User: The target is a hemerythrin HHE cation-binding protein from Chromatiales, possibly one domain of it: MQTIQDFFTHDHRDCDHRLADLETSVADKDWAAAENACVQFQHDLERHLQREETLLFPAIETFTGSSGGPTEVMRREHDQMRALLADVRDTLARQEVDACLGNIETLMTLIQLHNVKEEQILYPMADKHLSGQRDALMDQVRTLAPA

The starting antibody Fv, numbered sequentially along each chain, is: VH: QVQLQESGPGLVAPSQSLSITCTVSGFSLTSYNVNWVRQPPGKGLEWLGMISTSGTAYYNSALKSRLSISKDNSKSQVFLKMNSLHTDDTARYYCARIFIASLAYWGQGTTVTVSS VL: DIVLTQSPASLSASVGETVTITCRASGNADGKVAWYQQKQGKSPQLLVYYSSYLEDGVPSRFSGSGSGTQYSLKINSLQPDDFGSYYCQHFDIKITFGGGTKLEIK

Predicted structure:
């Protein structure tokens, strides 16, 4: 009986913790830990984005009858996250501490604002309007393997 | 059932601080933001701020310097603190839970009077 | 921050009439507008969310509409129970309320 809200909000917190671990490791100049944290963050972030882009957003778009509403904005912000993560990875590989921390802080800000919109608009909208499909949708979400 | 209940001091002197507790039930503070709204006697609604599921607080820009919002997830409590009270801060203070960009669930509110 | 200008500030109407309350946003609100009813001495009650969705238990004689910067709440066939104050609200992480409309039924 897990709601879309509860599951995806928890998934957001897991990604937040991964990114905080990465930030700490870079600040400490612990490059082995930073590389491990970056790999874990990238894996968890991409799995989260794929769960939304391939399962949740299409279900929302079906009941709204449009792909041009709030899910379009969220998909655009997902692409911005991927671009910023590439910048984080690039500066991490060069061990450029200040640039890497700057990129991490920019990414954190984008994710934080993005998550509030999903948690307080999209997820409760999905729980309300997809309630008959929720269990089947969430079974697919939980078993989705990262691409 | 989703419920919110405010508990506050009733009467507070000017220049002192206001502390109000919102106790929630029927939902988790890790899943939903909680917002604070006040209403002076005979006047409209004024949003004060909110605390996000992750614990980040956001404030009404005009009041930000005097406000602090925090929470204790394990106790299902949200806290509002306002410093440097004026008589204009006399109002009914509500906590409310978000639902699709709107506030579907409100407490009954608690009246705070700022007077010497 | 988006500013909401709500009009009229007060309105008198008879039972059975249809009234419309408007809410103008200072910038594009993207449909993230809600409407509340507040009766004397009570907490506000959500009527409409996300511009046009009716909250559960709200009579179908209430309807919301609008897009961009222009939003409205329409009340068909006013009933005595409809008197009170009405507020629009915008969400974009932060919340802004309109100034309110006092509806008095003759």
């Amino acid at each position: 009986m897990q709601t879309i809200q509860d599951f995806f909000t928890h998934d957001h917190r897991d990604c937040d913790h991964r990114l905080a671990d990465l930030e700490t490791s870079v600040a400490d100049k612990d490059w082995a830990a930073a590389e491990n944290a970056c790999v874990q963050f990238q894996h968890d972030l991409e799995r989260h984005l794929q769960r939304e882009e391939t399962l949740l957003f299409p279900a929302i778009e079906t009941f709204t009858g449009s792909s041009g509403g709030p899910t379009e904005v969220m998909r655009r912000e997902h692409d911005q996250m991927r671009a910023l993560l590439a910048d984080v990875r690039d500066t991490l590989a060069r061990q450029e501490v200040d640039a890497c921390l700057g990129n991490i802080e920019t990414l954190m800000t984008l994710i934080q604002l993005h998550n509030v919109k999903e948690e307080q608009i999209l997820y409760p909208m999905a729980d309300k309007h997809l309630s008959g499909q929720r269990d089947a949708l969430m079974d697919q979400v939980r078993t989705l393997a990262p691409a | 059932q989703v419920q919110l209940q405010e508990s506050g001091p009733g009467l507070v002197a000017p220049s002192q601080s206001l502390s109000i507790t919102c106790t929630v039930s029927g939902f988790s503070l890790t899943s939903y933001n909680v917002n604070w709204v006040r209403q002076p006697p005979g006047k409209g609604l004024e949003w004060l701020g909110m605390i996000s599921t992750s614990g980040t607080a956001y404030y009404n820009s005009a009041l930000k310097s005097r406000l602090s919002i925090s929470k204790d997830n394990s106790k299902s409590q949200v806290f509002l603190k306002m410093n440097s009270l004026h008589t204009d801060d006399t109002a009914r203070y509500y906590c409310a839970r978000i639902f699709i960009a709107s506030l579907a669930y409100w407490g009954q509110g608690t009246t705070v009077t700022v007077s010497s | 921050d988006i500013v909401l200008t709500q009009s009229p500030a007060s309105l008198s109407a008879s039972v059975g009439e249809t009234v419309t309350i408007t809410c103008r946003a200072s910038g594009n609100a993207d449909g993230k507008v809600a409407w509340y009813q507040q009766k004397q001495g009570k907490s506000p009650q959500l009527l409409v969310y996300y511009s046009s969705y009716l909250e559960d238990g709200v009579p179908s004689r209430f309807s919301g509409s609008g897009s961009g910067t222009q939003y409205s709440l329409k009340i068909n066939s006013l009933q005595p129970d409809d008197f009170g104050s009405y507020y629009c609200q915008h969400f974009d992480i932060k919340i802004t309320f309109g100034g309110g409309t006092k509806l008095e039924i003759k």

Advisor: All structures and binding effects discussed here are computed, not measured.

User: What happens with methionine in place of heavy-chain Ile98 and tyrosine in place of light-chain Asp30?

Advisor: Binding is predicted to diminish sharply. In the template, here the starting design, Ile98 in CDR-H3 rests against target Gln120, while Asp30 in CDR-L1 has no stable contact. The mutant cannot be placed reliably, so the cause is unclear.

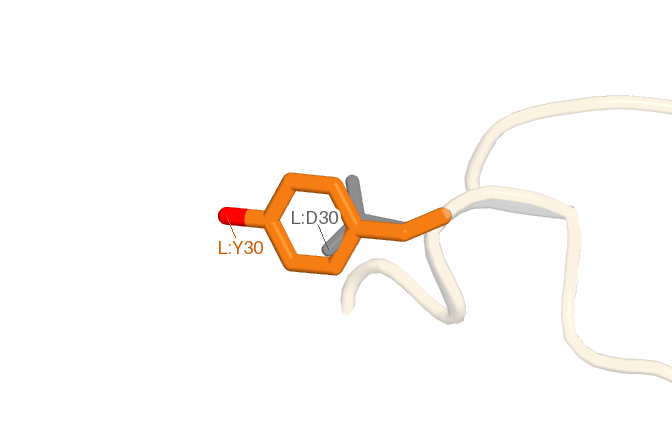
Light-chain Asp30 to tyrosine, overlaid on the template's pose, with old side chain gray, new orange and target residues blue, though none is close enough to appear. The close-ups each come from a single predicted structure, whose polar contacts are dashed; only those that persist from model to model count as bonds in the text.

User: What about phenylalanine in place of heavy-chain Tyr32, serine in place of heavy-chain Phe99 and phenylalanine in place of light-chain Asp56?

Advisor: These are expected to hurt. Tyr32 touches target Gln5, Phe99 covers target Pro124 and Lys128, and Asp56 pairs with that lysine. Losing a ring and a salt bridge may matter, but the mutant's pose is uncertain.

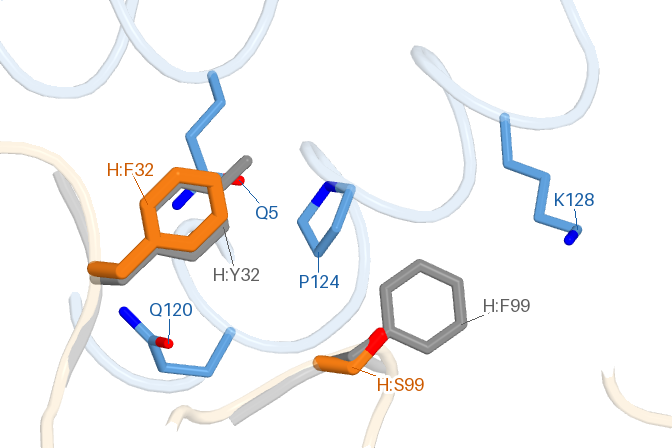
Heavy-chain Phe99 to serine and Tyr32 to phenylalanine, overlaid on the template's pose near target Gln5, Pro124 and Lys128.

User: Glycine in place of heavy-chain Ser31, with phenylalanine in place of light-chain Tyr49 and glutamine in place of light-chain Tyr50?

Advisor: This mutant is predicted to bind far worse. Ser31 hydrogen-bonds to target Gln5 and Asp6, while the tyrosines lie against target Lys128 and Met125. Without a dependable pose, no single substitution can be blamed.

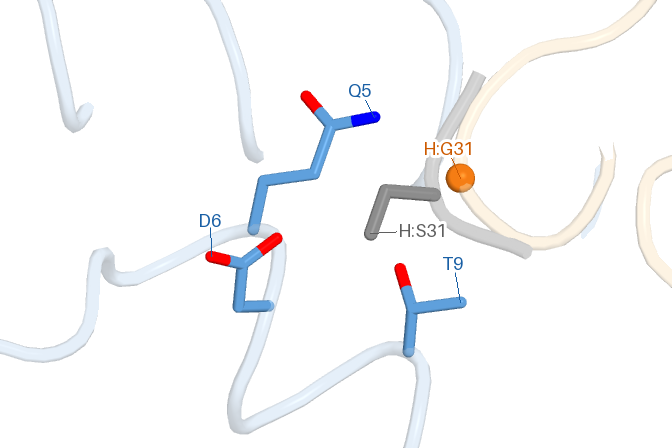
Heavy-chain Ser31 to glycine beside target Gln5, Asp6 and Thr9.

User: Leucine in place of heavy-chain Tyr32 and asparagine in place of light-chain Asp56?

Advisor: The pair is computed to be strongly unfavorable. It removes the ring beside target Gln5 and the charge facing target Lys128, though the new contacts are unresolved.

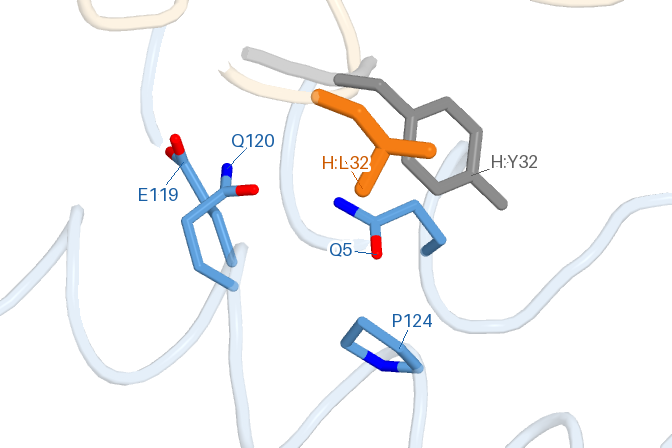
Heavy-chain Tyr32 to leucine near target Gln5 and Gln120.

User: In the light chain, tyrosine in place of Asp30 and phenylalanine in place of Tyr53?

Advisor: Affinity is expected to be greatly reduced. Tyr53 in CDR-L2 leans on target His129, as phenylalanine also could, but no trustworthy pose emerges to explain the loss.

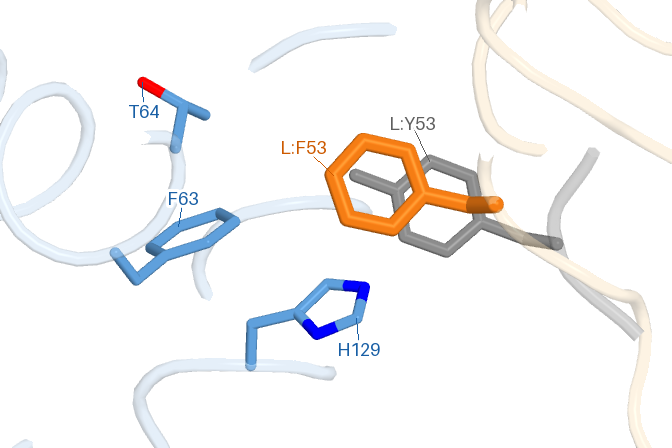
Light-chain Tyr53 to phenylalanine near target Phe63, Thr64 and His129.

User: Valine in place of both heavy-chain Ser54 and Ala101, plus phenylalanine in place of light-chain Asp56?

Advisor: They are expected to hurt badly. Ser54 touches target Arg13, Asp56 pairs with target Lys128, and Ala101 sits against target Ile121 while bonding backbone to backbone with target Gln120. Valine might crowd that close approach, although the pose is too uncertain to tell.

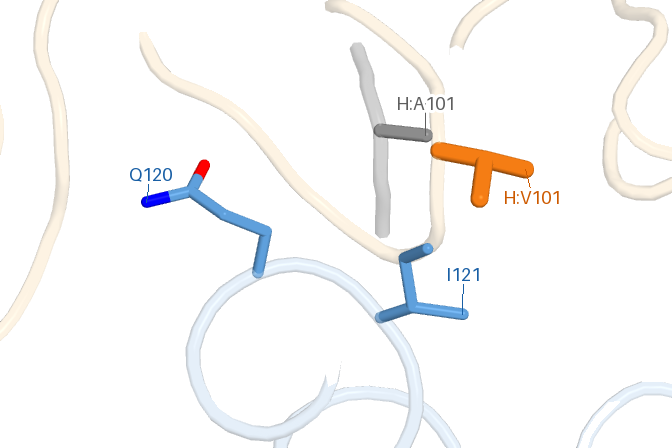
Heavy-chain Ala101 to valine beside target Gln120 and Ile121.

User: Threonine in place of heavy-chain Asn33, with tyrosine in place of light-chain Asp30 and phenylalanine in place of light-chain Tyr53?

Advisor: This is predicted to boost binding greatly, and becomes the template. The light-chain pair fares poorly alone, so Thr33 in CDR-H1 makes the difference here. It stays against target Gln120 without asparagine's hydrogen bond, so the contacts do not explain the gain. Phe53 adds target Phe63 to its His129 contact, a suitable aromatic setting, while Tyr30 has no steady partner.

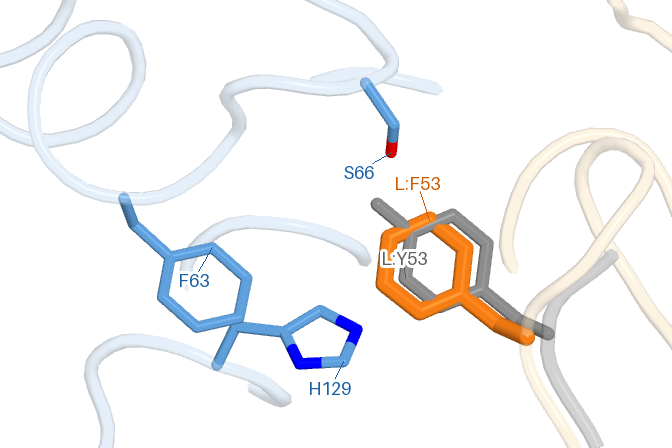
Light-chain Tyr53 to phenylalanine with target Phe63, Ser66 and His129.

User: In the heavy chain, serine in place of Thr56 and methionine in place of Ile98?

Advisor: The mutant is predicted to bind worse. Ser56 hydrogen-bonds to target Gln112, which threonine only grazes, and Met98 still meets target Gln120. However, heavy-chain Tyr58 loses target Val116 and heavy-chain Ile100 loses target Lys128, suggesting a looser fit.

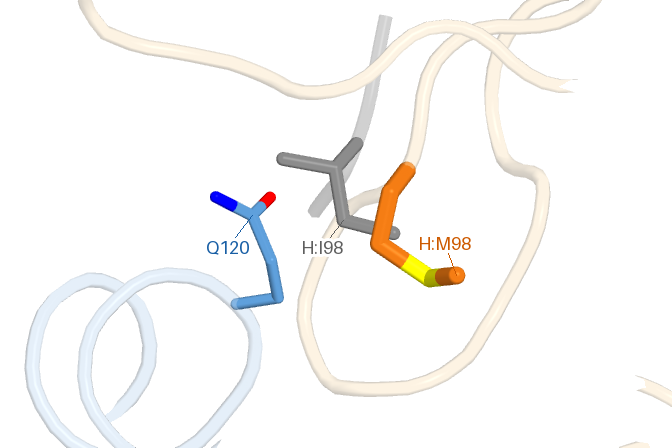
Heavy-chain Ile98 to methionine beside target Gln120.

User: Valine in place of both light-chain Lys32 and Ile93?

Advisor: Affinity is expected to be much enhanced, and both carry forward. Lys32 only brushes target Ile121, whereas Val32 nestles against it and target Pro70, a nonpolar patch that plausibly prefers an uncharged partner. Val93 in CDR-L3 keeps isoleucine's contacts with target Leu113, Val116 and Lys117. Light-chain Tyr30 now reaches target Gly69 and Val73, though heavy-chain contacts with target Asp6 and Thr9 fade.

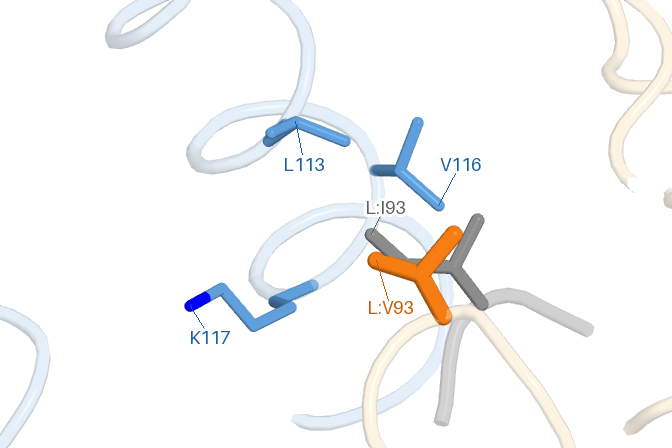
Light-chain Ile93 to valine against target Leu113, Val116 and Lys117.

User: Aspartate in place of heavy-chain Ala104 and tyrosine in place of light-chain Gly31?

Advisor: The combination is computed to be favorable and joins the template. Gly31 has no lasting contact, but Tyr31 lies along the target loop of Ser66, Gly68 and Gly69, hydrogen-bonding to the serine. Glycines leave backbone exposed for a flat ring, which may explain the gain. Heavy-chain position 104 has no steady contact either way, but an indirect contribution remains possible.

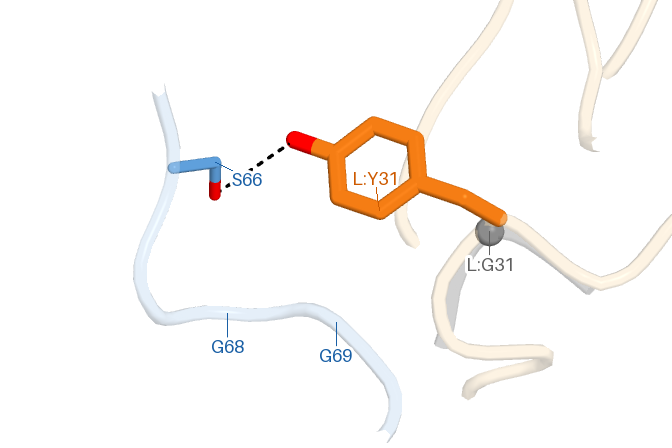
Light-chain Gly31 to tyrosine along target Ser66, Gly68 and Gly69.

User: Isoleucine in place of heavy-chain Phe99 and methionine in place of light-chain Tyr50?

Advisor: These are predicted to diminish binding. Ile99 retains target Pro124, and Met50 keeps target Pro70 and Met125 while trading Thr64 for Ile121. With contacts so similar, the loss of broad, rigid rings is only a possible reason.

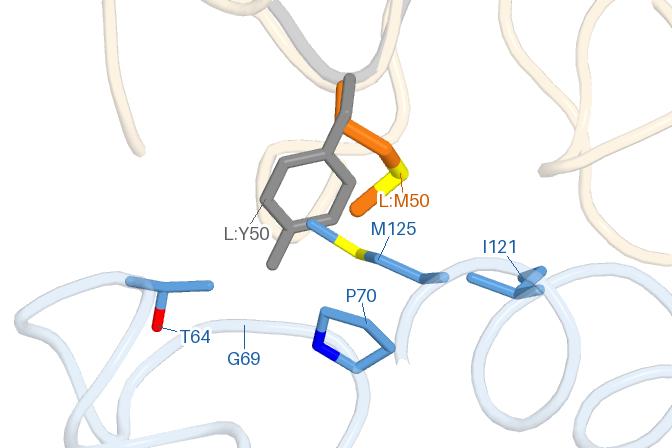
Light-chain Tyr50 to methionine among target Thr64, Pro70, Ile121 and Met125.

User: In the light chain, phenylalanine in place of Tyr49, glutamate in place of Asp92 and alanine in place of Val93?

Advisor: Together they are expected to hurt severely. Lacking the hydroxyl, framework residue Phe49 loses tyrosine's hydrogen bonds to target Lys128 and His129. The longer Glu92 loses aspartate's salt bridge to target Lys117, and Ala93 scarcely reaches the target's Leu113, Val116 and Lys117. Any of these could contribute.

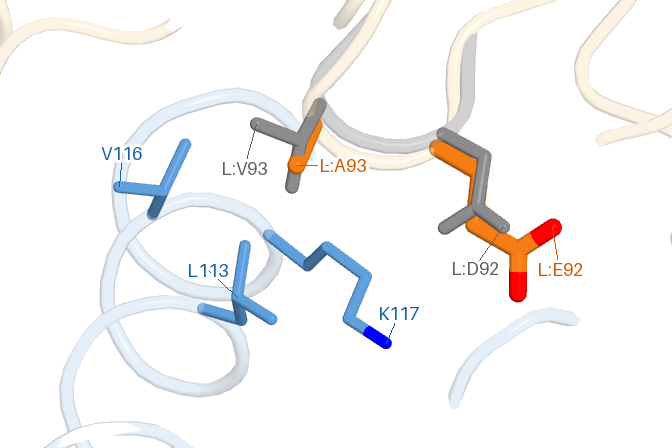
Light-chain Val93 to alanine and Asp92 to glutamate facing target Leu113, Val116 and Lys117.

User: Serine in place of light-chain Tyr30 and glutamine in place of light-chain Phe91?

Advisor: A steep reduction in affinity is expected. Ser30 keeps target Gly69 but loses tyrosine's contact with target Val73 and hydrogen bond to target Arg76. Gln91 hydrogen-bonds to target Gln120, apparently a poor exchange for a ring spanning target Lys117, Gln120 and Ile121.

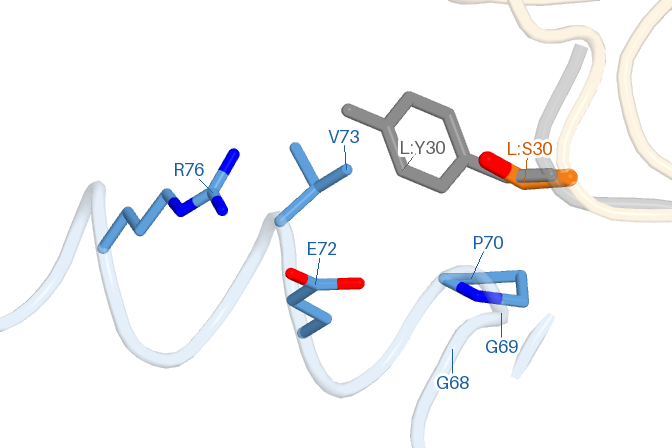
Light-chain Tyr30 to serine near target Gly69, Val73 and Arg76.

User: Lysine in place of light-chain Tyr30 and methionine in place of light-chain Val93?

Advisor: This mutant is predicted to bind much worse. Lys30 forms a salt bridge with target Glu72 but gives up target Val73 and Arg76. Met93 keeps valine's partners, yet heavy-chain Tyr58 loses target Leu113 and Val116, and light-chain Phe91 loses target Lys117. The longer methionine may displace them.

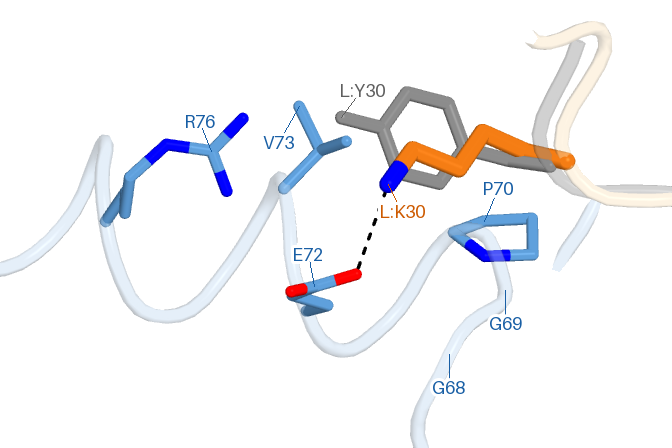
Light-chain Tyr30 to lysine near target Gly69, Glu72, Val73 and Arg76.

User: Glycine in place of both light-chain Tyr30 and Tyr31?

Advisor: That is computed to be highly unfavorable. Neither position holds the target any longer, and light-chain Val32 loses target Pro70 and Ile121. New polar contacts elsewhere do not appear to compensate, suggesting that the rings anchor CDR-L1.

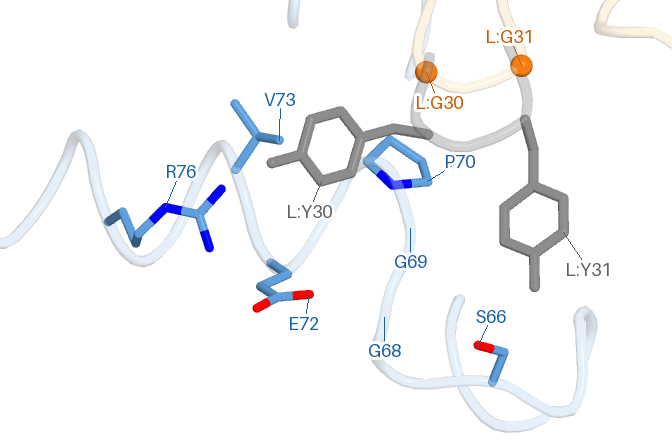
Light-chain Tyr30 and Tyr31 to glycine opposite target Ser66, Gly69, Val73 and Arg76.

User: Which design comes out best?

Advisor: The template with heavy-chain Thr33 and Asp104 and light-chain Tyr30, Tyr31, Val32, Phe53 and Val93 is predicted to bind far better than the start, with a confidently modelled interface: VH: QVQLQESGPGLVAPSQSLSITCTVSGFSLTSYTVNWVRQPPGKGLEWLGMISTSGTAYYNSALKSRLSISKDNSKSQVFLKMNSLHTDDTARYYCARIFIASLDYWGQGTTVTVSS VL: DIVLTQSPASLSASVGETVTITCRASGNAYYVVAWYQQKQGKSPQLLVYYSSFLEDGVPSRFSGSGSGTQYSLKINSLQPDDFGSYYCQHFDVKITFGGGTKLEIK

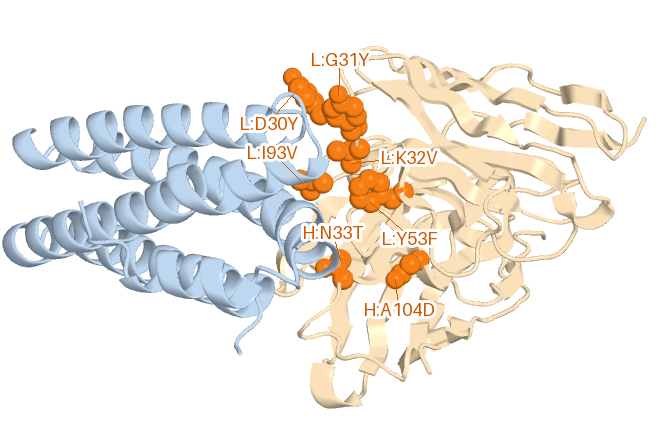
The final complex, with the target pale blue, the binder pale orange and substituted side chains as orange spheres.

User: What does this target want from a binder?

Advisor: The predictions favor surrounding target Gln120 with heavy-chain Thr33, which hydrogen-bonds to it in the final model, Ile98, and the backbone of Ile100 and Ala101. They favor light-chain tyrosines at 30 and 31 along the target's Ser66 to Arg76 stretch, and compact nonpolar side chains at light-chain 32 and 93, facing target Pro70 and Ile121, and Leu113 and Val116, respectively.

Rings at light-chain 50, 53 and 91 and heavy-chain 58 and 99 supply further packing, while light-chain Tyr49 bonds to target Lys128 and His129, and light-chain Asp92 pairs with target Lys117. Although the substitutions come in groups, the predictions suggest avoiding the loss of these rings, either alanine or methionine at light-chain 93, and new polar contacts gained at the expense of packing.